Binder design against HmoB

The target was the heme-degrading monooxygenase HmoB from Bacillaceae.

Target sequence: MREASIVEIIEPLAVKGLIMQGETNKHQYIEEKIAHPAAKHYVIFSETGEFSETGYVVINNIPVTEEGRGDFEERFQNRAQLVETEPGFQAIRILRPLNDDTYAVMTVWDDEESFQNWQKSKSYENAHKKRGTQQALTPTIFPRKSFVTTFSATLSE

Starting design, a minibinder: DLERLAREFDELLESYAAAKRRHGDEAVRVFKSEEEVEAFRESTRDNPALKRRAVRQFRAQLGFLYLFYGDLD

Predicted starting complex, target first:
């Protein structure tokens, strides 16, 4: 499995990656381990798709207990990969943390509208389906609240 | 503009409640106590930039739930 790094930057580092502009700061996502003191390191344990020149990035940052990592990752091993077929989808990366306890579930889209259309479509399906058969995970594997980061991105190089 | 954002926020709350009922998952912890939900609604009432940010955050958390419970399709 490949490694990845996310690092807050002022100027792009001289390495191929996504330059991700947030509301207040900029990050670079790099699909290798880099020797940078501020970098967060990950293993890419699930991936599909490729980045285009520009994109809209959504990252769900999800703390998971050490004991819960196996159960959390298993859910993504069995997913139907339907998001990969959505109009405007570019890539998904599910990142296991090496420095801390916080997974990064990253999706990249052509634009924010493409992401919104996908979410709205799934909300409609969910409202019209019976209670799911999959057993819910216990709350004890999630020690803290998740948070979302979103970016406008350009592919370096 | 503000009215549309308020409707989107309310629709997202309903979608989230439906997703929690279907999957029983408190892990994302987006949904707060009644006092916190009302305080959050009030704090964004007249601030379209803050409400737009909240809608964006909430939409992305719903997206995660759909990915995590991939048995939806």
């Amino acid at each position: 499995m490949r490694e990845a790094s996310i690092v807050e930057i002022i100027e792009p580092l001289a390495v191929k990656g996504l330059i991700m502009q947030g509301e207040t700061n900029k990050h670079q996502y790099i699909e290798e381990k880099i020797a940078h003191p501020a970098a967060k390191h990950y293993v890419i344990f699930s991936e599909t798709g490729e980045f285009s020149e520009t994109g809209y990035v959504v990252i769900n940052n999800i703390p998971v207990t050490e004991e819960g990592r196996g159960d959390f990752e298993e859910r993504f091993q069995n997913r139907a990969q339907l998001v990969e077929t959505e109009p405007g989808f570019q890539a998904i990366r599910i990142l296991r943390p090496l420095n801390d306890d916080t997974y990064a579930v990253m999706t990249v889209w052509d634009d924010e509208e493409s992401f919104q259309n996908w979410q709205k479509s799934k909300s409609y399906e969910n409202a019209h389906k019976k209670r799911g058969t999959q057993q819910a995970l216990t709350p004890t594997i999630f020690p803290r609240k998740s948070f979302v980061t979103t970016f406008s991105a350009t592919l370096s190089e | 503009d503000l009215e549309r954002l308020a409707r989107e926020f309310d629709e997202l709350l309903e979608s989230y409640a439906a997703a929690k009922r279907r999957h029983g998952d408190e892990a994302v912890r987006v949904f707060k106590s009644e006092e916190e939900v009302e305080a959050f609604r009030e704090s964004t009432r007249d601030n379209p930039a803050l409400k737009r940010r909240a809608v964006r955050q909430f939409r992305a958390q719903l997206g995660f739930l759909y990915l995590f419970y991939g048995d939806l399709d």

The structures and binding outcomes described here were all predicted, and none was measured.

The first mutant had phenylalanine in place of the binder's Leu12 and valine in place of its Phe64. Predicted affinity was far lower, so the starting sequence remained the working design. Leu12, on helix 1, had only grazed the target's Gln119, whereas Phe64, on helix 3, had rested against the target's Asn60, Ile62, Phe72, Phe76 and Val105. The mutant could not be placed reliably. Valine may have underfilled that largely hydrophobic pocket, though either mutation could have been responsible.

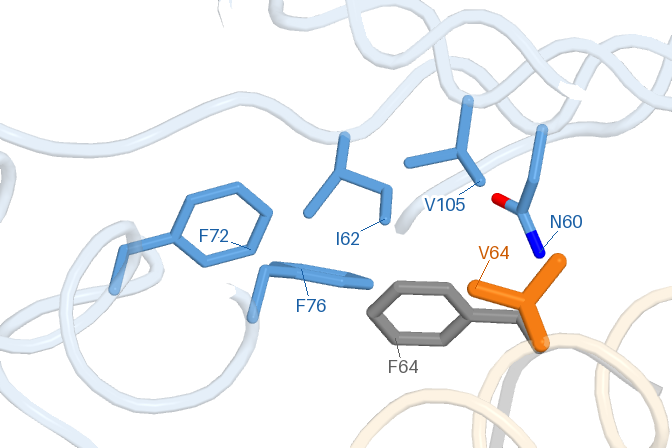
Valine in place of Phe64 near the target's Ile62, Phe72 and Phe76, with the old side chain gray, the new one orange and target residues blue. The close-ups each come from a single predicted structure, whose polar contacts are dashed; only those that persist from model to model count as bonds in the text.

With glutamate in place of Arg22, leucine in place of Phe64 and methionine in place of Leu67, the binder was a much poorer predicted binder, with no dependable pose. Arg22, on helix 1, had hydrogen-bonded to the backbone of the target's Lys130, and Leu67, on helix 3, had lain against the target's Val83, Ile92 and Trp118. Altering two hydrophobic anchors while reversing a charge was perhaps too much.

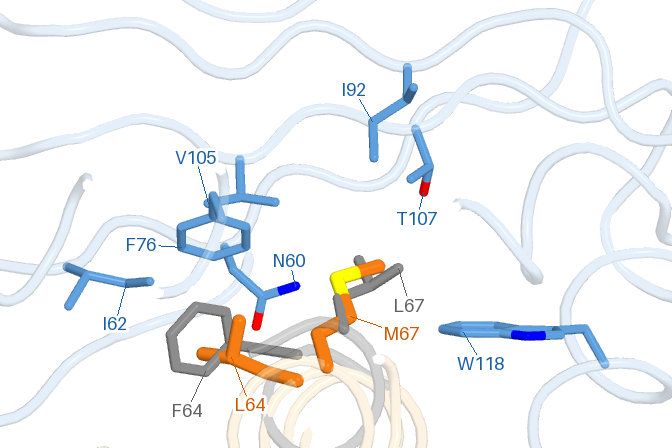
Methionine in place of Leu67 and leucine in place of Phe64, with the target's Ile62, Phe76, Ile92 and Trp118.

Histidine in place of Leu12 and tyrosine in place of Gly24 made binding far less likely, by the model. Its position on the target became uncertain. Binder residue 12 had hardly met the target and the loop residue Gly24 had no consistent contact, so lost contacts did not explain this. The binder's own fold may have suffered.

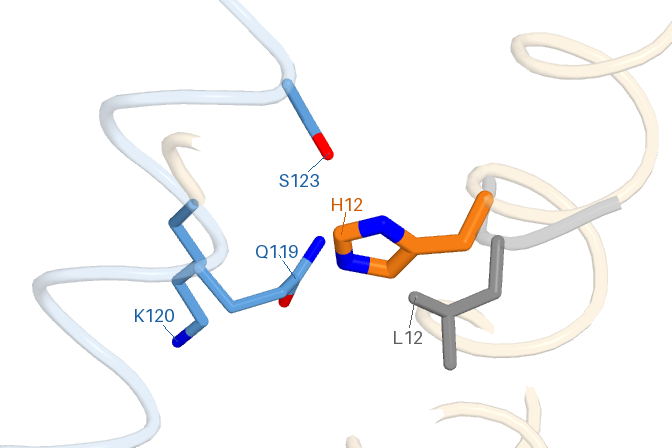
Histidine in place of Leu12, overlaid on the earlier pose, near the target's Gln119, Lys120 and Ser123.

The next mutant, with asparagine in place of Gly24 and glycine in place of Arg59, was expected to be a far weaker binder. No trustworthy complex emerged. Arg59, on the binder's helix 3, had lain along the target's Phe115, Gln116 and Gln119, hydrogen-bonding to the last. Glycine has no side chain to do this and tends to destabilize helices.

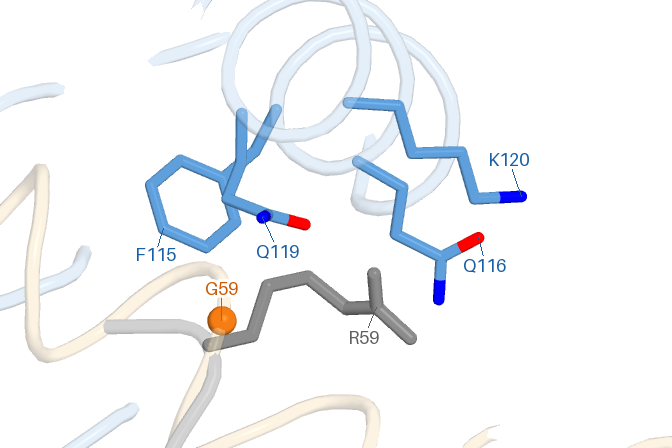
Glycine in place of Arg59, overlaid on the earlier pose, with the target's Phe115, Gln116, Gln119 and Lys120.

Tryptophan in place of Ala27 and leucine in place of Gln57 gave a design far inferior by the score, and its placement was unresolved. The binder's loop residue Ala27 had just brushed the target's Phe142, and a bulky ring may not have fitted there. Gln57, on helix 3, had hydrogen-bonded to the backbone of the target's Val148, which a leucine side chain cannot do.

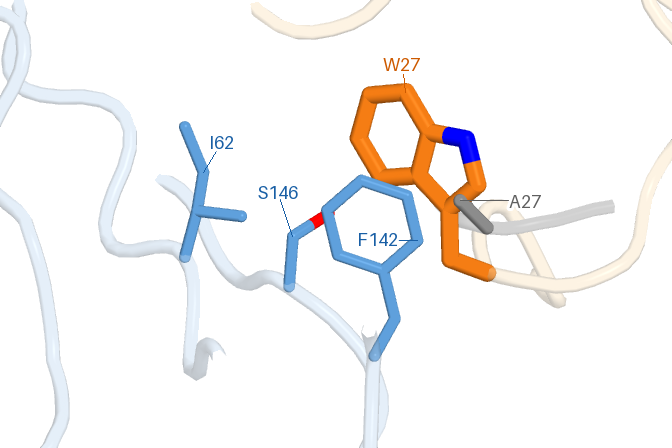
Tryptophan in place of Ala27, beside the target's Ile62, Phe142 and Ser146.

Another mutant combined phenylalanine in place of Leu12 with phenylalanine in place of Tyr69. Its predicted affinity was much lower, and it had no reliable pose. Tyr69, on the binder's helix 3, had leaned on the target's Arg75, and the mutation removed only its hydroxyl. Suspicion fell on position 12, since every mutant with a ring there had fared badly, although none had that change alone.

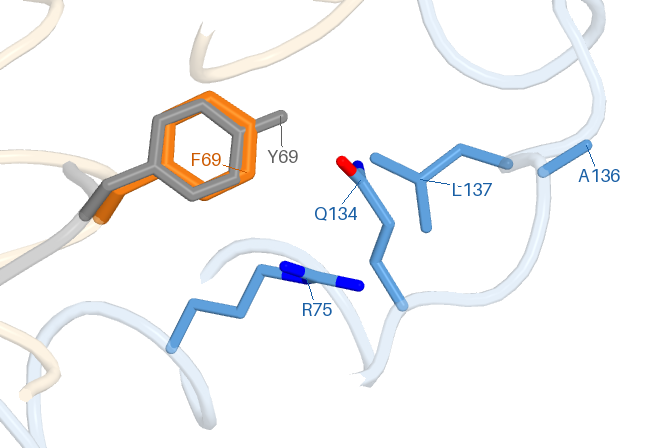
Phenylalanine in place of Tyr69, with the target's Arg75, Gln134 and Leu137.

Histidine in place of Arg29 and tyrosine in place of Phe68 left the binder about as likely to bind, by the model, and neither was kept. Binder loop position 29 had little contact before or after. On helix 3, Tyr68 met the same target residues as Phe68, namely Phe72, Arg75, Phe76 and Phe142. This aromatic patch apparently had room for a hydroxyl.

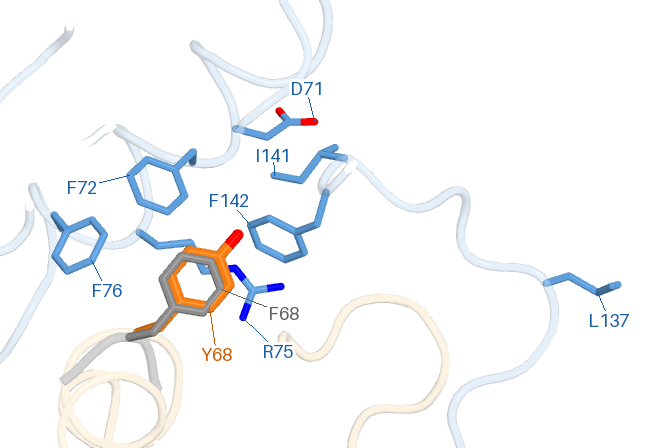
Tyrosine in place of Phe68, among the target's Phe72, Arg75, Phe76 and Phe142.

Asparagine in place of Arg53, isoleucine in place of Arg59 and glutamine in place of Tyr69 produced a far poorer predicted binder. The model found no convincing placement. These helix 3 mutations removed the charge that paired with the target's Glu23, the group that hydrogen-bonded to its Gln119 and the ring beside its Arg75. Any of these losses could have mattered.

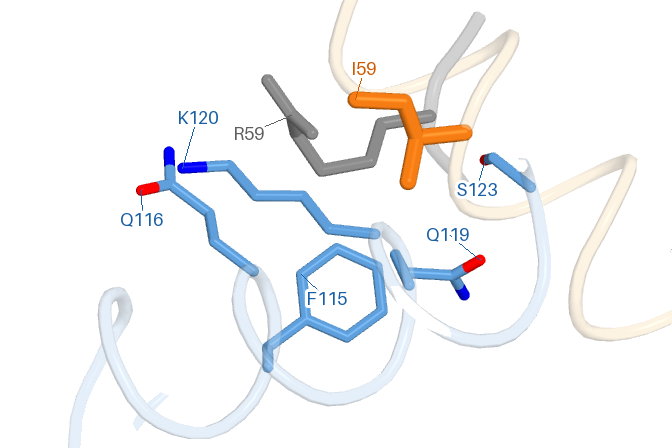
Isoleucine in place of Arg59, with the target's Phe115, Gln116 and Gln119.

With glutamine in place of Phe64 and tryptophan in place of Leu67, the design was expected to be a much weaker binder. Its pose was again uncertain. Glutamine offered a polar amide to the target's greasy pocket, and tryptophan was plausibly too large for the space by the target's Val83, Ile92 and Trp118.

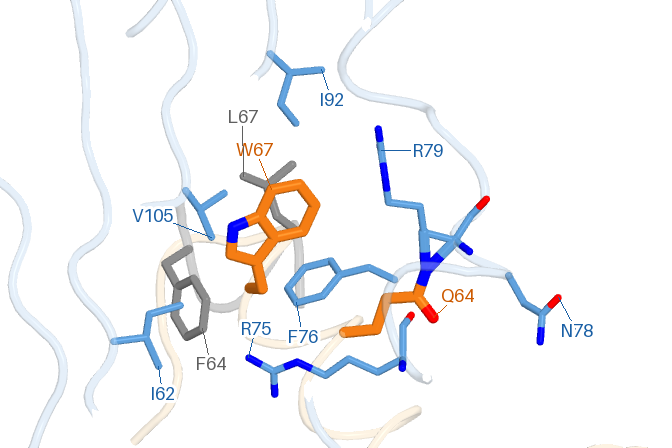
Tryptophan in place of Leu67 and glutamine in place of Phe64, near the target's Ile62, Phe76, Ile92 and Val105.

A mutant carrying histidine in place of Leu12, threonine in place of Tyr66 and tyrosine in place of Leu67 was far inferior by the score, with no credible pose. Tyr66, on the binder's helix 3, had covered the target's Lys122, Ser123 and Asn126 and hydrogen-bonded to the serine. Threonine has much less reach, but the new rings at binder positions 12 and 67 were equally suspect.

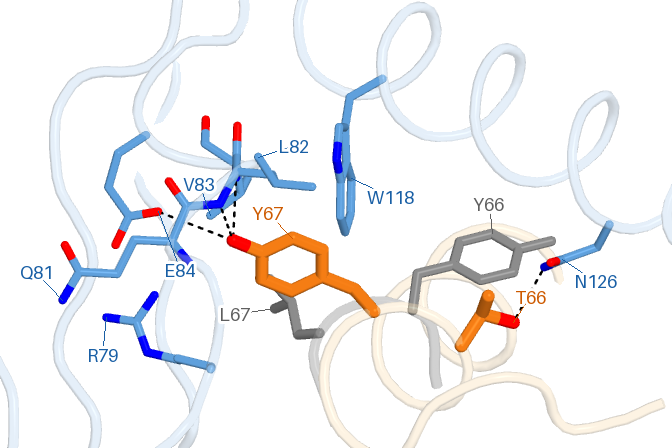
Tyrosine in place of Leu67 and threonine in place of Tyr66, near the target's Val83, Trp118 and Asn126.

Methionine in place of Ala18, histidine in place of Arg59 and asparagine in place of Asp73 lowered predicted affinity. Met18, on the binder's helix 1, reached the target's Ala127, His59 preserved the arginine's packing and hydrogen bond, and the terminal Asn73 stayed peripheral. These contacts did not explain the decline, although the binder's Phe64 did lose touch with the target's Phe72.

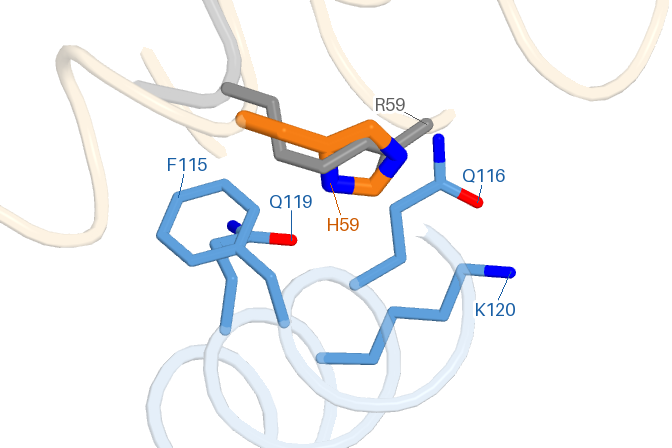
Histidine in place of Arg59, with the target's Phe115, Gln116, Gln119 and Lys120.

Proline in place of Val28, tyrosine in place of Phe68 and phenylalanine in place of Tyr69 gave a better predicted binder, which became the working design. The binder's loop residue Val28 had scarcely reached the target's Ser146, but Pro28 settled against the target's Ile62 and Phe142. Nearby, the backbone of the binder's Asp25 gained a hydrogen bond to the target's Thr140. Both aromatic positions kept their partners. Proline, which stiffens loops and offers a nonpolar ring, was thus the likeliest contributor, though it was not tested alone.

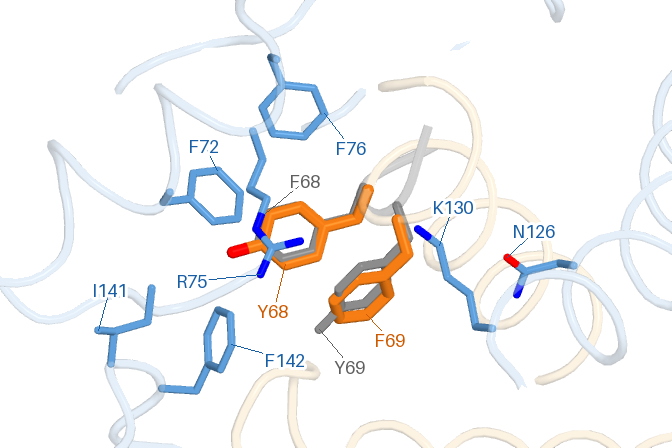
Tyrosine in place of Phe68 and phenylalanine in place of Tyr69, with the target's Phe72, Arg75, Phe76 and Phe142.

Phenylalanine in place of Tyr68, together with tyrosine in place of Leu72, left predicted affinity about the same, and the working design stood. The binder's Phe68 kept the same neighbors, again suggesting that either ring served. In the binder's tail, Tyr72 traded leucine's packing against the target's Arg75 for a hydrogen bond to that residue's backbone and contact with the target's Asn78.

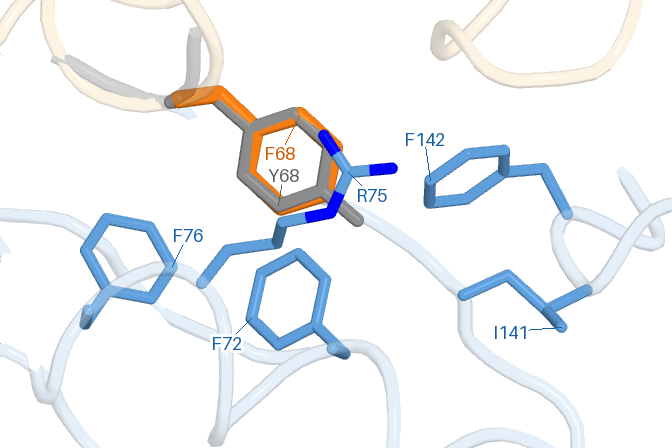
Phenylalanine in place of Tyr68, among the target's Phe72, Arg75, Phe76 and Phe142.

Aspartate in place of Glu36, glutamate in place of Arg59 and serine in place of Ala60 made the design much less likely to bind, by the model. No firm pose was found. Glu36, on the binder's helix 2, had formed a salt bridge with the target's Lys145, which the shorter aspartate might not reach. Glu59 reversed a charge, and serine added a hydroxyl on helix 3 where alanine had sat close against the target's Val148.

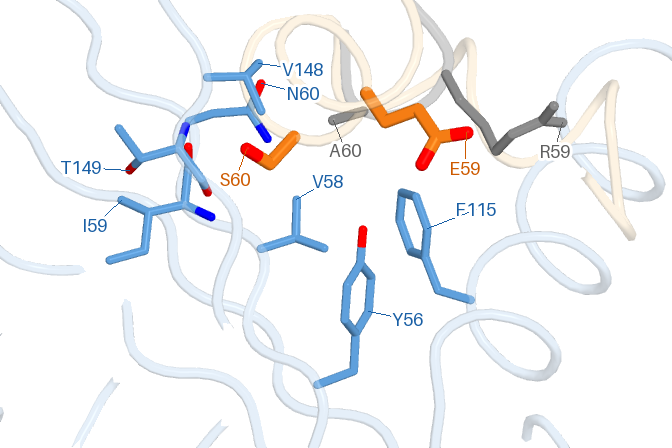
Glutamate in place of Arg59 and serine in place of Ala60, overlaid on the earlier pose, near the target's Asn60, Phe115 and Val148.

The mutant with serine in place of Leu67, lysine in place of Gly70 and valine in place of Leu72 was a far poorer predicted binder and could not be positioned with confidence. Small, polar serine probably left the target's Val83, Ile92 and Trp118 uncovered. Lysine also brought positive charge to helix 3 near the target's Lys129, and valine shortened the side chain beside the target's Arg75.

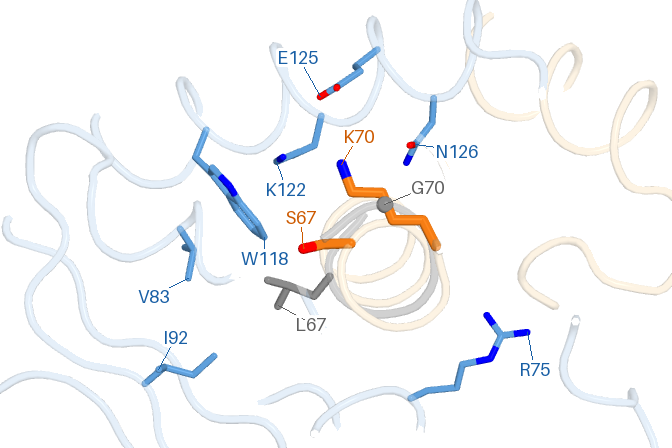
Serine in place of Leu67 and lysine in place of Gly70, with the target's Val83, Ile92, Trp118 and Asn126.

Phenylalanine in place of Val30 and glutamate in place of Lys32 made a mutant that was superior by the score, and both were carried forward. In the binder's loop, Phe30 rested on the target's Ser146, which valine had only skimmed. Glu32 lay against the target's Lys145, as the lysine had. Replacing a like charge with an opposite one may have helped, although no salt bridge appeared there and the two mutations were not separated.

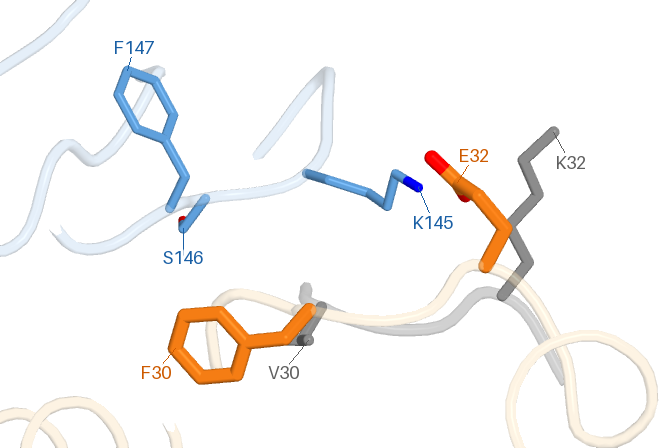
Phenylalanine in place of Val30 and glutamate in place of Lys32, with the target's Lys145, Ser146 and Phe147.

With tyrosine in place of Glu36 and threonine in place of Leu62, predicted affinity fell sharply. The binder's Tyr36 lost the salt bridge to the target's Lys145, a plausible cause. Thr62, on helix 3, had as little contact as the leucine, but threonine suits helices less well, and the binder's Tyr66 lost contact with the target's Trp118.

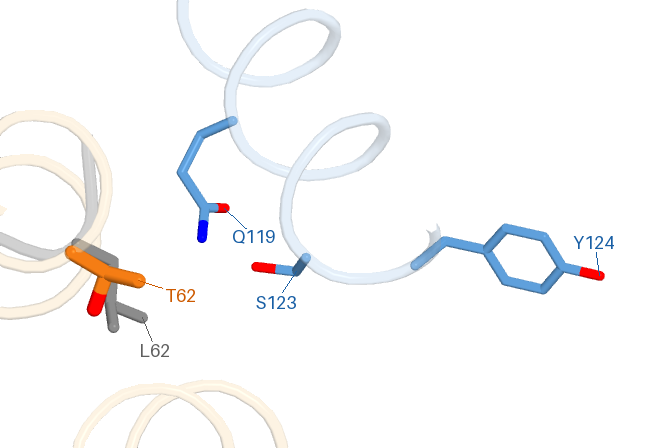
Threonine in place of Leu62, near the target's Gln119, Ser123 and Tyr124.

Glutamate in place of Gln57 and glycine in place of Ala60 gave a mutant expected to be a stronger binder, and it became the working design. The binder's Glu57 added contact with the target's Phe147 and hydrogen-bonded to the backbone of its Val148. Gly60 gave up alanine's contacts, but the binder's Gln61 gained a hydrogen bond to the target's Ser146 and contact with its Val148. Removing a methyl group may have let helix 3 sit better against this surface, though neither mutation was isolated.

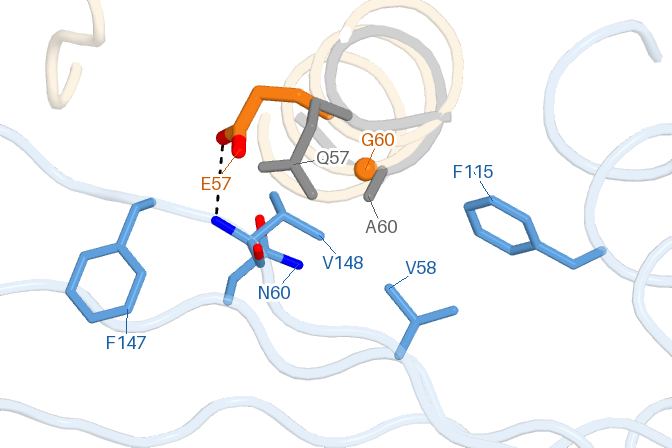
Glycine in place of Ala60 and glutamate in place of Gln57, with the target's Asn60, Phe115, Phe147 and Val148.

Methionine in place of Leu12 and leucine in place of Phe64 yielded a poorer predicted binder, and both were discarded. The binder's Met12 stayed marginal to the interface. Leu64 still met the target's Asn60, Ile62 and Val105 but no longer reached its Phe72 or Phe76, suggesting that an aromatic ring was needed to span the pocket.

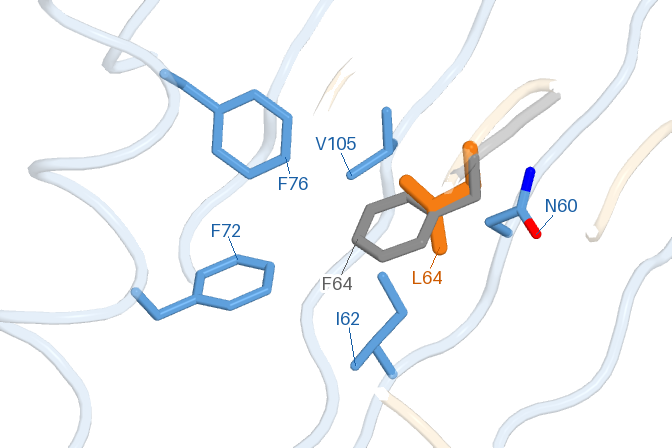
Leucine in place of Phe64, with the target's Asn60, Ile62, Phe72, Phe76 and Val105.

The best design overall therefore carried Pro28, Phe30, Glu32, Glu57, Gly60, Tyr68 and Phe69. It was far superior to the start by the score, and its interface was predicted with confidence.

Final design: DLERLAREFDELLESYAAAKRRHGDEAPRFFESEEEVEAFRESTRDNPALKRRAVREFRGQLGFLYLYFGDLD

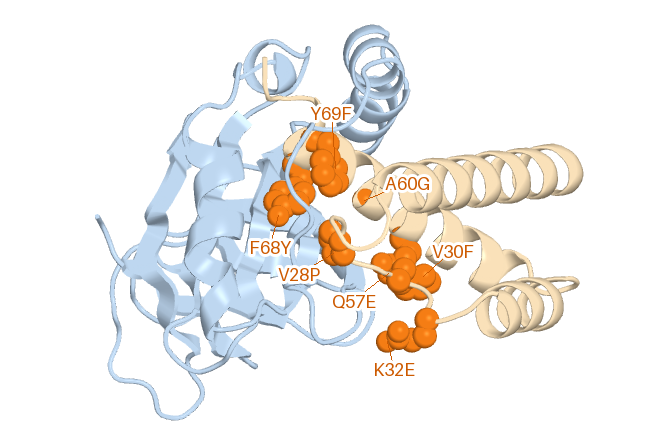
The final complex, with the target pale blue, the binder pale orange and the side chains that differ from the start as orange spheres.

Against this target, the predictions favored a hydrophobic core on the binder's helix 3: phenylalanine at 64 reaching the target's Phe72 and Phe76, leucine at 67 against its Val83, Ile92 and Trp118, and either phenylalanine or tyrosine at 68. Around that core they favored arginines at binder positions 53 and 56 for the target's Glu23 and Glu112, arginine at 59 for its Gln119, and glutamate at 57 paired with glycine at 60 beside its Val148. Outside helix 3, they favored proline at binder position 28 against the target's Ile62 and Phe142, phenylalanine at 30, and glutamates at 32 and 36 facing the target's Lys145.

The predictions went against mutants that replaced the binder's Phe64, Leu67, Arg59 or Glu36, put a ring at position 12, or gave up Gly24. Because mutations always came in groups, each of these preferences remained an inference.